Our target was glutamine synthetase from Bacteroidales, possibly just one domain of it, with this sequence: MKWETYTKKIQIEARVLGDLCMNHIIPVATEYQSMLLDNLYKMRAVFDKEKADRLSKEDAALIEEIADHISAIKTNVDDMVEARKAANKLEDAREKAVAYHDKVEVYFNVIRYHVDKLELIVDNQMWTLPKYRELLFIS

We began from this 91-residue minibinder: GKRRRFSRFELLLAANILKYLAREYVKKGYSKEEIAELLFDYAIESNPEVFAVAAFALSKTSEYGPIYALAVELFIEADPKFEEIIEEYFQ

Folding the sequences together gives this model.
């Protein structure tokens, strides 16, 4: 088995995972969070402080949870990029492949965990997946 | 019976890997048939079930739909089970 082939597969997945997180997942989660923040702002404009705080307690907690997952994703993607840079400095093909497998791929699971959490929170209409509904009505 | 074979994120990741690769092969001047074969070769060595579903979804909704449709045909020719896997995921 060629060491360069292993490196290339991990390089492709890491690049796509990072791009997906930074350019699709985080923006979608941020947009949903912005909707929650706008609702919270409107509640504080309509109700007095005590009532607004009571009625918005769950939305405020959700806003905070989204922020924590976004921060974790961004931090782990940044760390994955640094691990890629370090692995790329290795000249030996075997050492580079091992570094990609052991030091870069490890970030895939933790990033996936936080993305999965956001998937449970973010409105399905905003989540960027191919809509499978179109396939259910193919005759 | 009712649990999904893979998460929506796994499908989204697979679809974006296919899109990345397709764009790179188009830049290199490969034909549609060549690109479909290259995508299939990548997918079969990785996680072919999720990539078969991703290719099918992209064939219905993506700019390079015909390329992905050819790749789906390669999956089904390789093993008819892939047609069942696609149908099961979207039921």
């Amino acid at each position: 088995m060629k060491w360069e082939t292993y490196t290339k597969k991990i390089q492709i997945e890491a690049r796509v995972l990072g791009d997906l997180c930074m350019n699709h997942i985080i923006p979608v989660a941020t947009e949903y969070q912005s909707m929650l923040l706008d609702n919270l702002y409107k509640m504080r404009a309509v109700f007095d402080k005590e009532k607004a705080d009571r009625l918005s307690k769950e939305d405020a907690a959700l806003i905070e949870e989204i922020a924590d997952h976004i921060s974790a994703i961004k931090t782990n993607v940044d760390d994955m990029v640094e691990a890629r840079k370090a692995a790329n400095k290795l000249e030996d093909a075997r050492e580079k492949a091992v570094a990609y497998h052991d030091k870069v791929e490890v970030y895939f699971n933790v990033i996936r965990y936080h993305v999965d959490k956001l998937e449970l929170i973010v409105d399905n209409q905003m989540w960027t997946l191919p809509k499978y509904r179109e396939l259910l009505f193919i005759s | 019976g009712k649990r999904r074979r893979f998460s929506r994120f796994e499908l989204l990741l697979a679809a974006n890997i296919l899109k990345y690769l397709a764009r790179e092969y188009v830049k290199k001047g490969y034909s549609k048939e060549e690109i479909a074969e290259l995508l299939f070769d990548y997918a079969i060595e990785s996680n072919p079930e999720v990539f078969a579903v991703a290719a099918f979804a992209l064939s219905k909704t993506s700019e390079y739909g015909p390329i992905y449709a050819l790749a789906v045909e390669l999956f089904i020719e390789a093993d008819p089970k892939f047609e069942e896997i696609i149908e099961e995921y979207f039921q």

Let's start with the site. Target residues I12, V16, L17, L20, I25 and V115 formed a hydrophobic surface on helices, with the charged R112 and E119 nearby, along with L129 in a loop. The binder laid its first helix across this surface through F9, L12, L13, N16, I17 and Y20. Its R8 and E10 made salt bridges to target E119 and R112, respectively.

Every structure and binding effect here was predicted by a model, so please take none as an experimental finding. Each trial was compared with the best design so far, which I'll call the parent sequence, and every replacement was in the binder.

## Trial 1: L13T/N16K

The first pair, L13T/N16K in helix 1, was far inferior by the score and was dropped. Binder L13 had rested against target V16, L17 and L20, and N16 against target L20. The variant could not be placed reliably on the target. Putting a small, polar threonine on that hydrophobic patch was a plausible cause, though the lysine may have contributed.

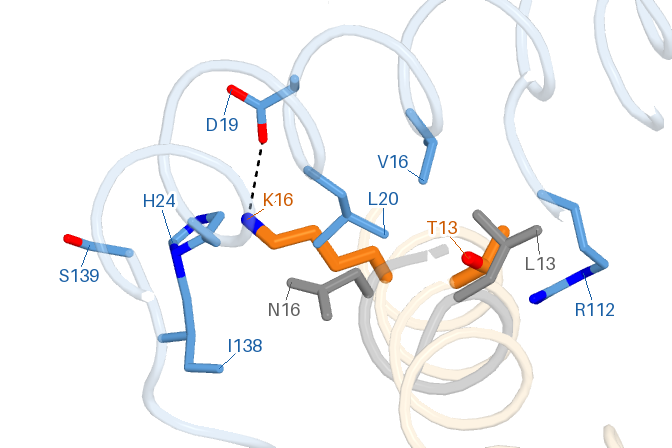
L13T/N16K near target V16, L20 and H24, with old side chains in gray, new ones in orange and target residues in blue. These views use one predicted model apiece and draw its polar contacts as dashes; the description keeps to bonds found in a majority of the models.

## Trial 2: N16W/T61K

N16W/T61K came out level by the score, so the parent sequence stayed. In helix 1, tryptophan kept the contact with target L20 and reached target H24 too. Loop residue T61 had only grazed target E134, and lysine found no lasting partner. Extra contact need not mean a better design.

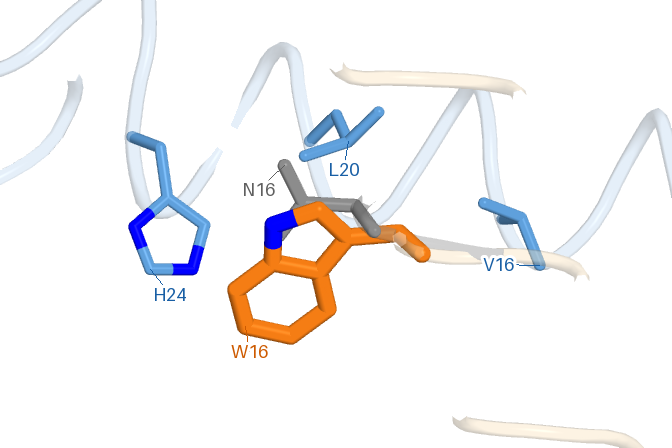
N16W beside target V16, L20 and H24.

## Trial 3: K60I/Q91L

With K60I/Q91L, the design was inferior by the score and was set aside. Binder K60, in helix 3, had brushed target I138, while the terminal Q91 had no regular partner. The variant had no dependable placement, and such sparse contacts did not explain the loss.

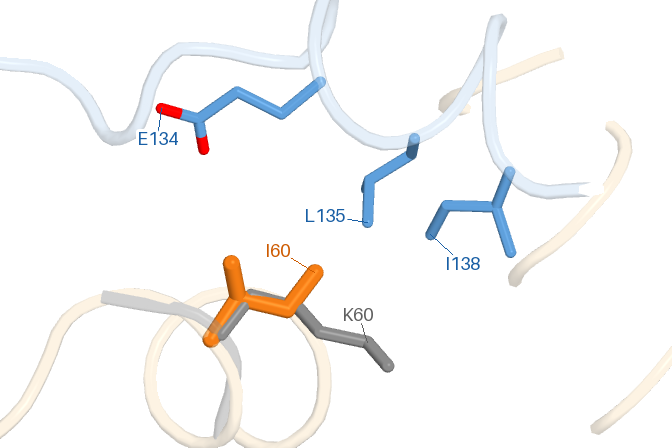
K60I, laid onto the earlier design's pose, near target E134, L135 and I138.

## Trial 4: F9V/F56Y

F9V/F56Y left the score about where it was, and neither was kept. In helix 1, F9 had spanned target L17, L20, I25, R112 and V115, whereas the smaller valine met just target V115 and E119. Neither aromatic residue at 56, in helix 3, engaged the target steadily. Binder Y42 gained a hydrogen bond to target E13, which may have offset some lost packing.

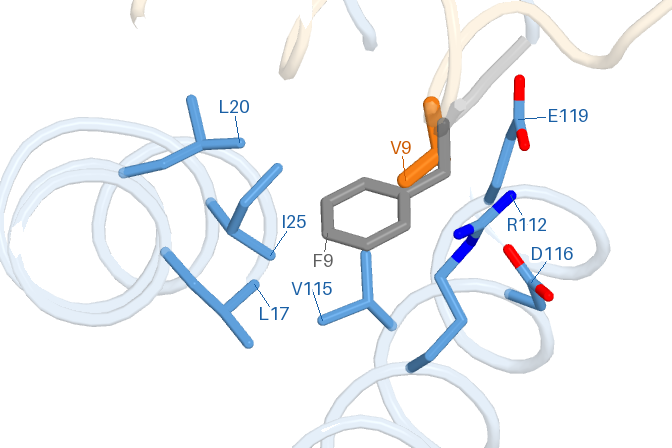
F9V among target L17, L20, I25, V115 and E119.

## Trial 5: F56D

The single replacement F56D was superior by the score and entered the parent sequence. Neither phenylalanine nor aspartate held a contact with the target in this comparison, so the contacts offered no explanation. Perhaps a bulky ring without a partner was a liability on helix 3.

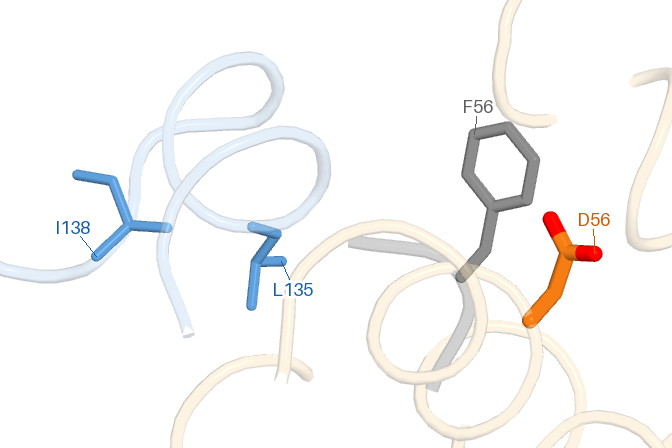
F56D with target L135 and I138.

## Trial 6: L12M

L12M, in helix 1, made no real difference to the score and was not adopted. Leucine had leaned on target L20, and methionine did likewise while extending to target H24. Both are hydrophobic and similar in size, which probably made the exchange easy.

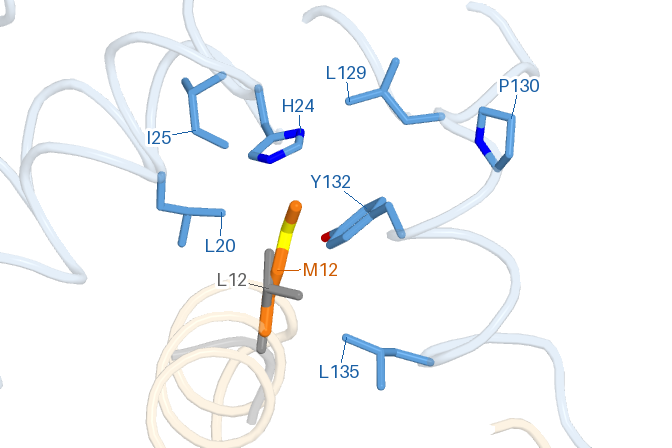
L12M near target L20, H24 and L129.

## Trial 7: L21F/F90R

Next came L21F/F90R, which proved superior by the score, and both were carried forward. In helix 1, phenylalanine settled against target I12, which leucine had scarcely reached. In helix 5, arginine lay against target Y132, where F90 no longer had a steady contact in the parent sequence.

Meanwhile, binder R8 traded its salt bridge with target E119 for a backbone hydrogen bond and gained packing against target L129 and K131. Either replacement, or both, could have brought the gain.

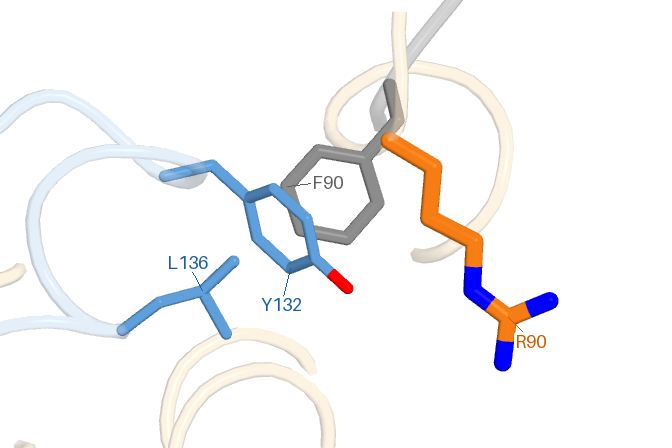
F90R beside target Y132 and L136.

## Trial 8: R8W/F9W

Two tryptophans in helix 1, R8W/F9W, gave an inferior score and were discarded. W8 kept the backbone hydrogen bond to target E119 but lost arginine's bond to target N124. W9 gained a hydrogen bond to target D116 while leaving target L17, L20, I25 and L129. Binder L12 and K60 also lost packing, suggesting that the adjacent large rings disturbed the wider fit.

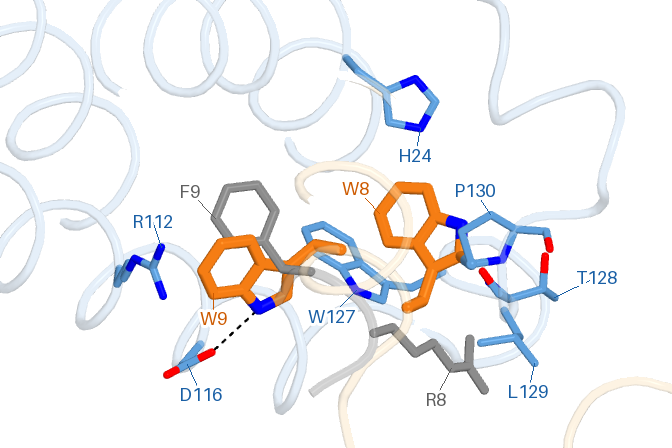
R8W/F9W among target R112, D116, W127, L129 and P130.

## Trial 9: L12M

L12M came up again on the updated parent sequence and roughly tied it by the score, so leucine stayed. Both side chains touched target L20, L129 and P130. Binder F9 added a backbone hydrogen bond to target E119, and binder E24 a salt bridge to target K8, without evident benefit.

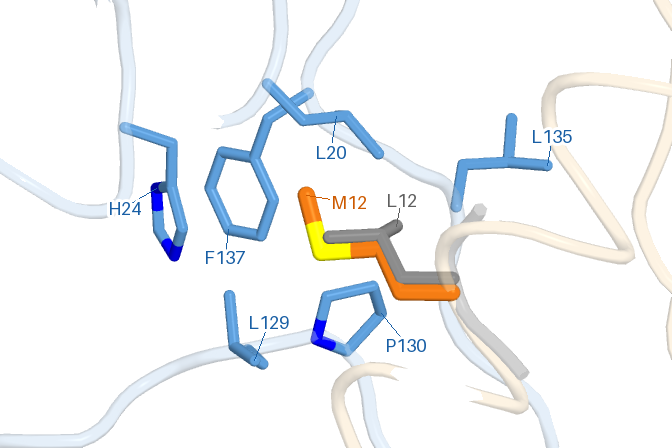
L12M against target L20, L129 and P130.

## Trial 10: K19W/Y20D

By the score, K19W/Y20D in helix 1 was inferior, and it went no further. Tryptophan gave up the lysine's hydrogen bond to the backbone of target S139. Aspartate kept the tyrosine's contacts with target I12 and V16 and added a salt bridge to target R15. Elsewhere, binder D56 lost a hydrogen bond it had by then formed with target Y132. The lost bonds, or a charge beside hydrophobic residues, may have outweighed the new pairing.

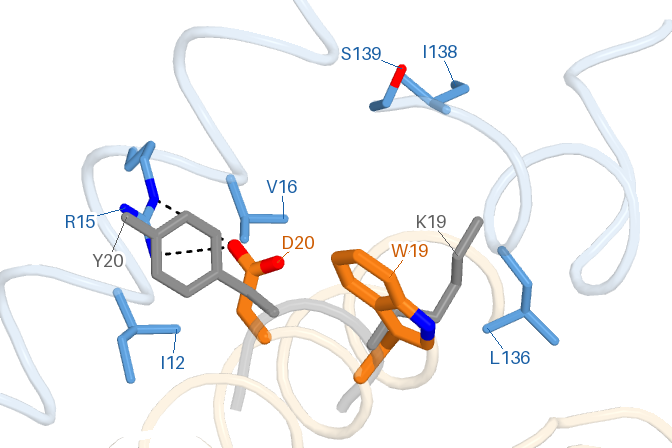
K19W/Y20D near target I12, R15, V16 and S139.

## Trial 11: K60V

K60V on its own was inferior by the score, and lysine was retained. From helix 3, it had hydrogen-bonded to target Y132 and lain against target L136, and valine did neither. Lysine offers a long carbon chain with a polar tip, and this position seemed to use both.

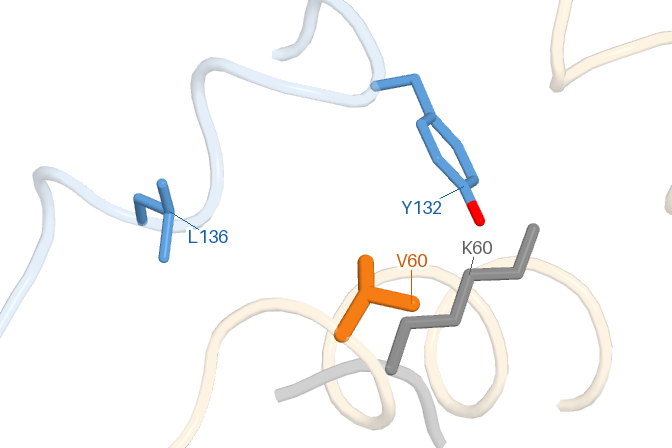
K60V with target Y132 and L136.

## Trial 12: L13M/Y42L

L13M/Y42L turned out far inferior by the score and was rejected. Methionine kept only target L17 of the leucine's partners, losing target V16 and L20. In helix 2, L42 still met target K9 but lost the tyrosine's packing and hydrogen bond with target E13, having no hydroxyl to offer. Both trials that altered L13 had now fared very poorly, though each included a second replacement.

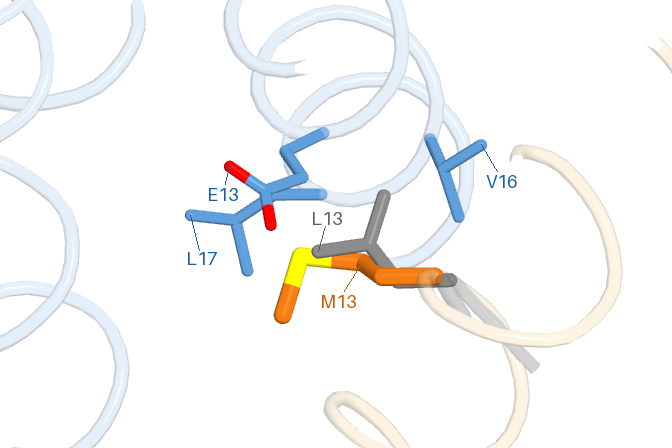
L13M near target E13, V16 and L17, with the old binder laid onto the new pose.

## Trial 13: D56V

The score was essentially unchanged by D56V, and aspartate remained. Valine lost the hydrogen bond and packing with target Y132, while neighboring binder A57 picked up target L136. Think back to F56D: its benefit may have come more from removing the ring than from adding aspartate.

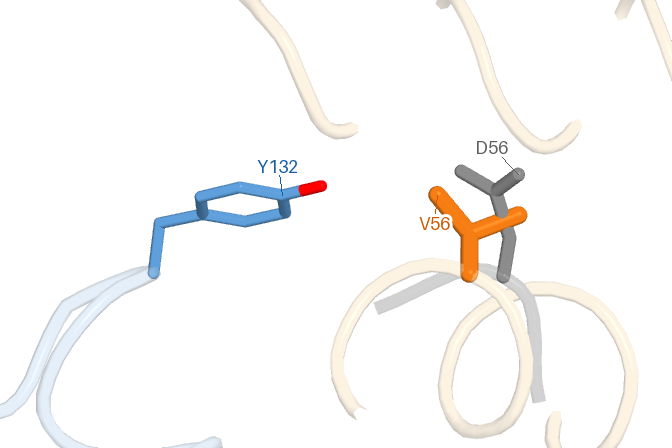
D56V beside target Y132.

## Trial 14: L12M/K60L

The combination L12M/K60L was inferior by the score, leaving the parent sequence in place. Methionine kept target L20 and P130 and exchanged target L129 for H24. Leucine at 60 lost the links to target Y132 and L136. Since L12M alone had been neutral on this same parent sequence, losing the lysine was the likelier cause.

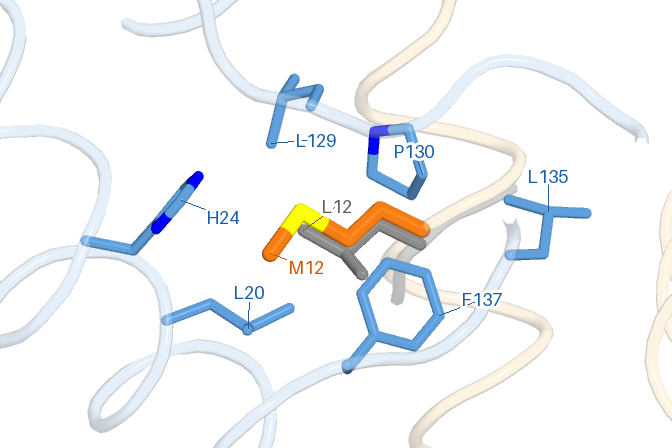
L12M among target L20, H24, L129 and P130.

## Trial 15: K28E/F51I

K28E/F51I earned a superior score and became the parent sequence. In helix 1, K28 had lacked a steady partner, whereas glutamate formed a salt bridge with target K8, as did binder E24. Position 51, in helix 3, had no lasting target contact before or after. Matching the target's positive charge was an appealing explanation, but I can't exclude a contribution from F51I.

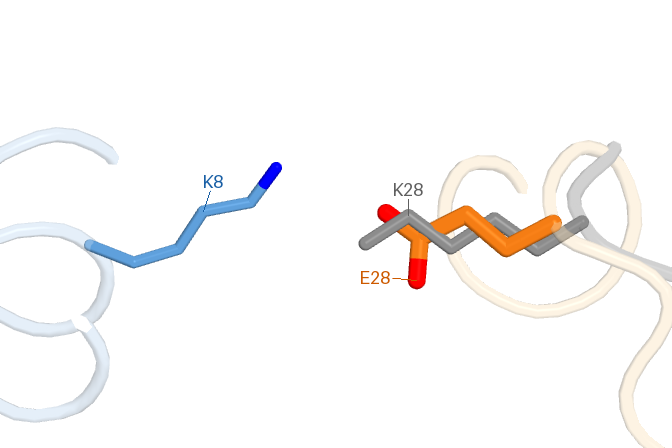
K28E with target K8.

## Trial 16: G1S/R90F

For G1S/R90F, the result was inferior by the score, and the pair was dropped. Neither glycine nor serine at the binder's first position engaged the target steadily. Restoring phenylalanine at 90 removed the contact with target Y132. Arginine can lie flat against an aromatic ring, so losing it may have been the cost.

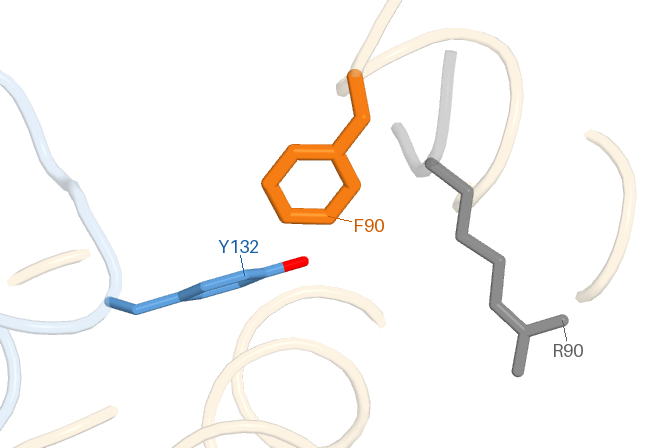
R90F beside target Y132.

## Trial 17: G1S/Y20A

G1S/Y20A was superior by the score, and both replacements were kept. Position 1 again had no steady partner. Tyrosine had pressed against target I12, R15 and V16, which alanine only skimmed, while binder S7 gained a hydrogen bond to target E119. A small, uncharged residue at 20 may have let helix 1 settle differently, although Y20A was never tested alone.

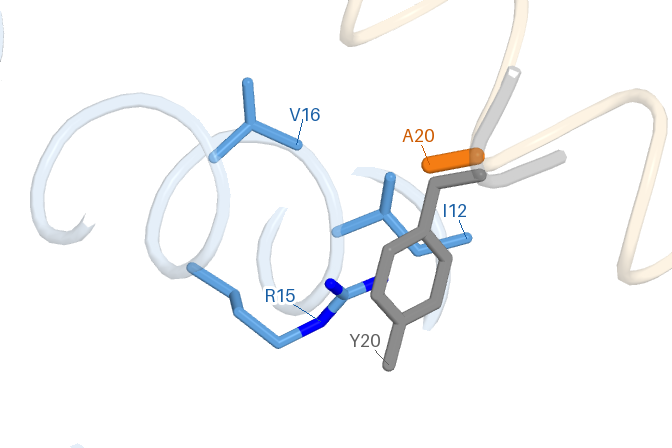
Y20A near target I12, R15 and V16.

## Trial 18: S7G/A36G

S7G/A36G was on a par with the parent sequence by the score and was not taken up. Glycine at loop position 7 lost the hydrogen bond to target E119, and position 36, in helix 2, had no steady target contact either way. Binder E28 also lost its salt bridge to target K8, so neither polar link appeared indispensable.

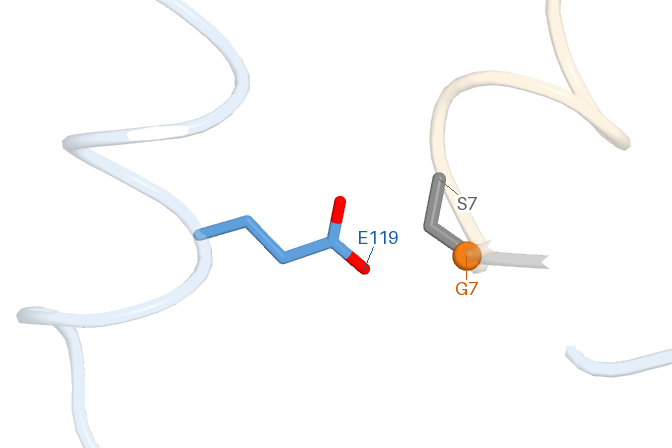
S7G beside target E119.

So where did we end up? The best design came from trial 17 and carried G1S/Y20A/L21F/K28E/F51I/F56D/F90R. It was far superior to the start by the score, and its interface was predicted with confidence.

Here is its sequence: SKRRRFSRFELLLAANILKAFAREYVKEGYSKEEIAELLFDYAIESNPEVIAVAADALSKTSEYGPIYALAVELFIEADPKFEEIIEEYRQ

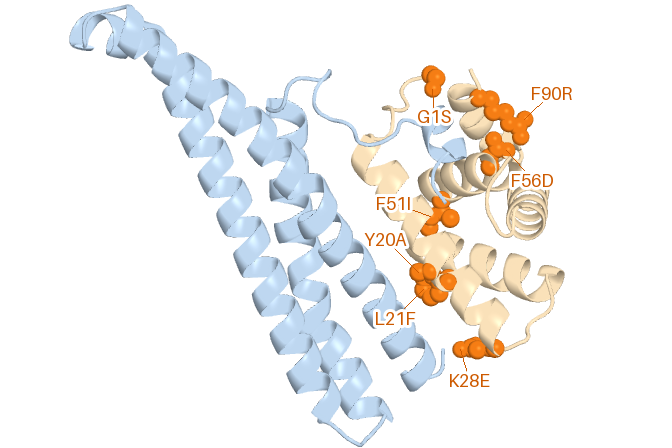
The whole final complex, with the target in pale blue, the binder in pale orange and side chains that differ from the start as orange spheres.

What should you take away about this target? The predictions favored a hydrophobic face on binder helix 1, with F9, L12, L13, I17 and F21 covering target I12, V16, L17, L20 and L129. Leucine at 13 looked especially worth keeping, while 12 accepted methionine and 9 tolerated valine in one pairing.

Around that face, they favored polar partners: binder R8 for target E119 and N124, Y42 for target E13, and acidic residues at 24 and 28 for target K8. At the patch around target Y132 and L136, they preferred the long side chains of binder K60 and R90. Smaller residues suited other positions, with alanine at 20 and aspartate or valine at 56.

The predictions argued most consistently against replacing K60 with a branched hydrophobic residue. On evidence from paired replacements only, they also disfavored tryptophans at both 8 and 9, tryptophan at 19 with aspartate at 20, phenylalanine at 90, and giving up L13 or Y42.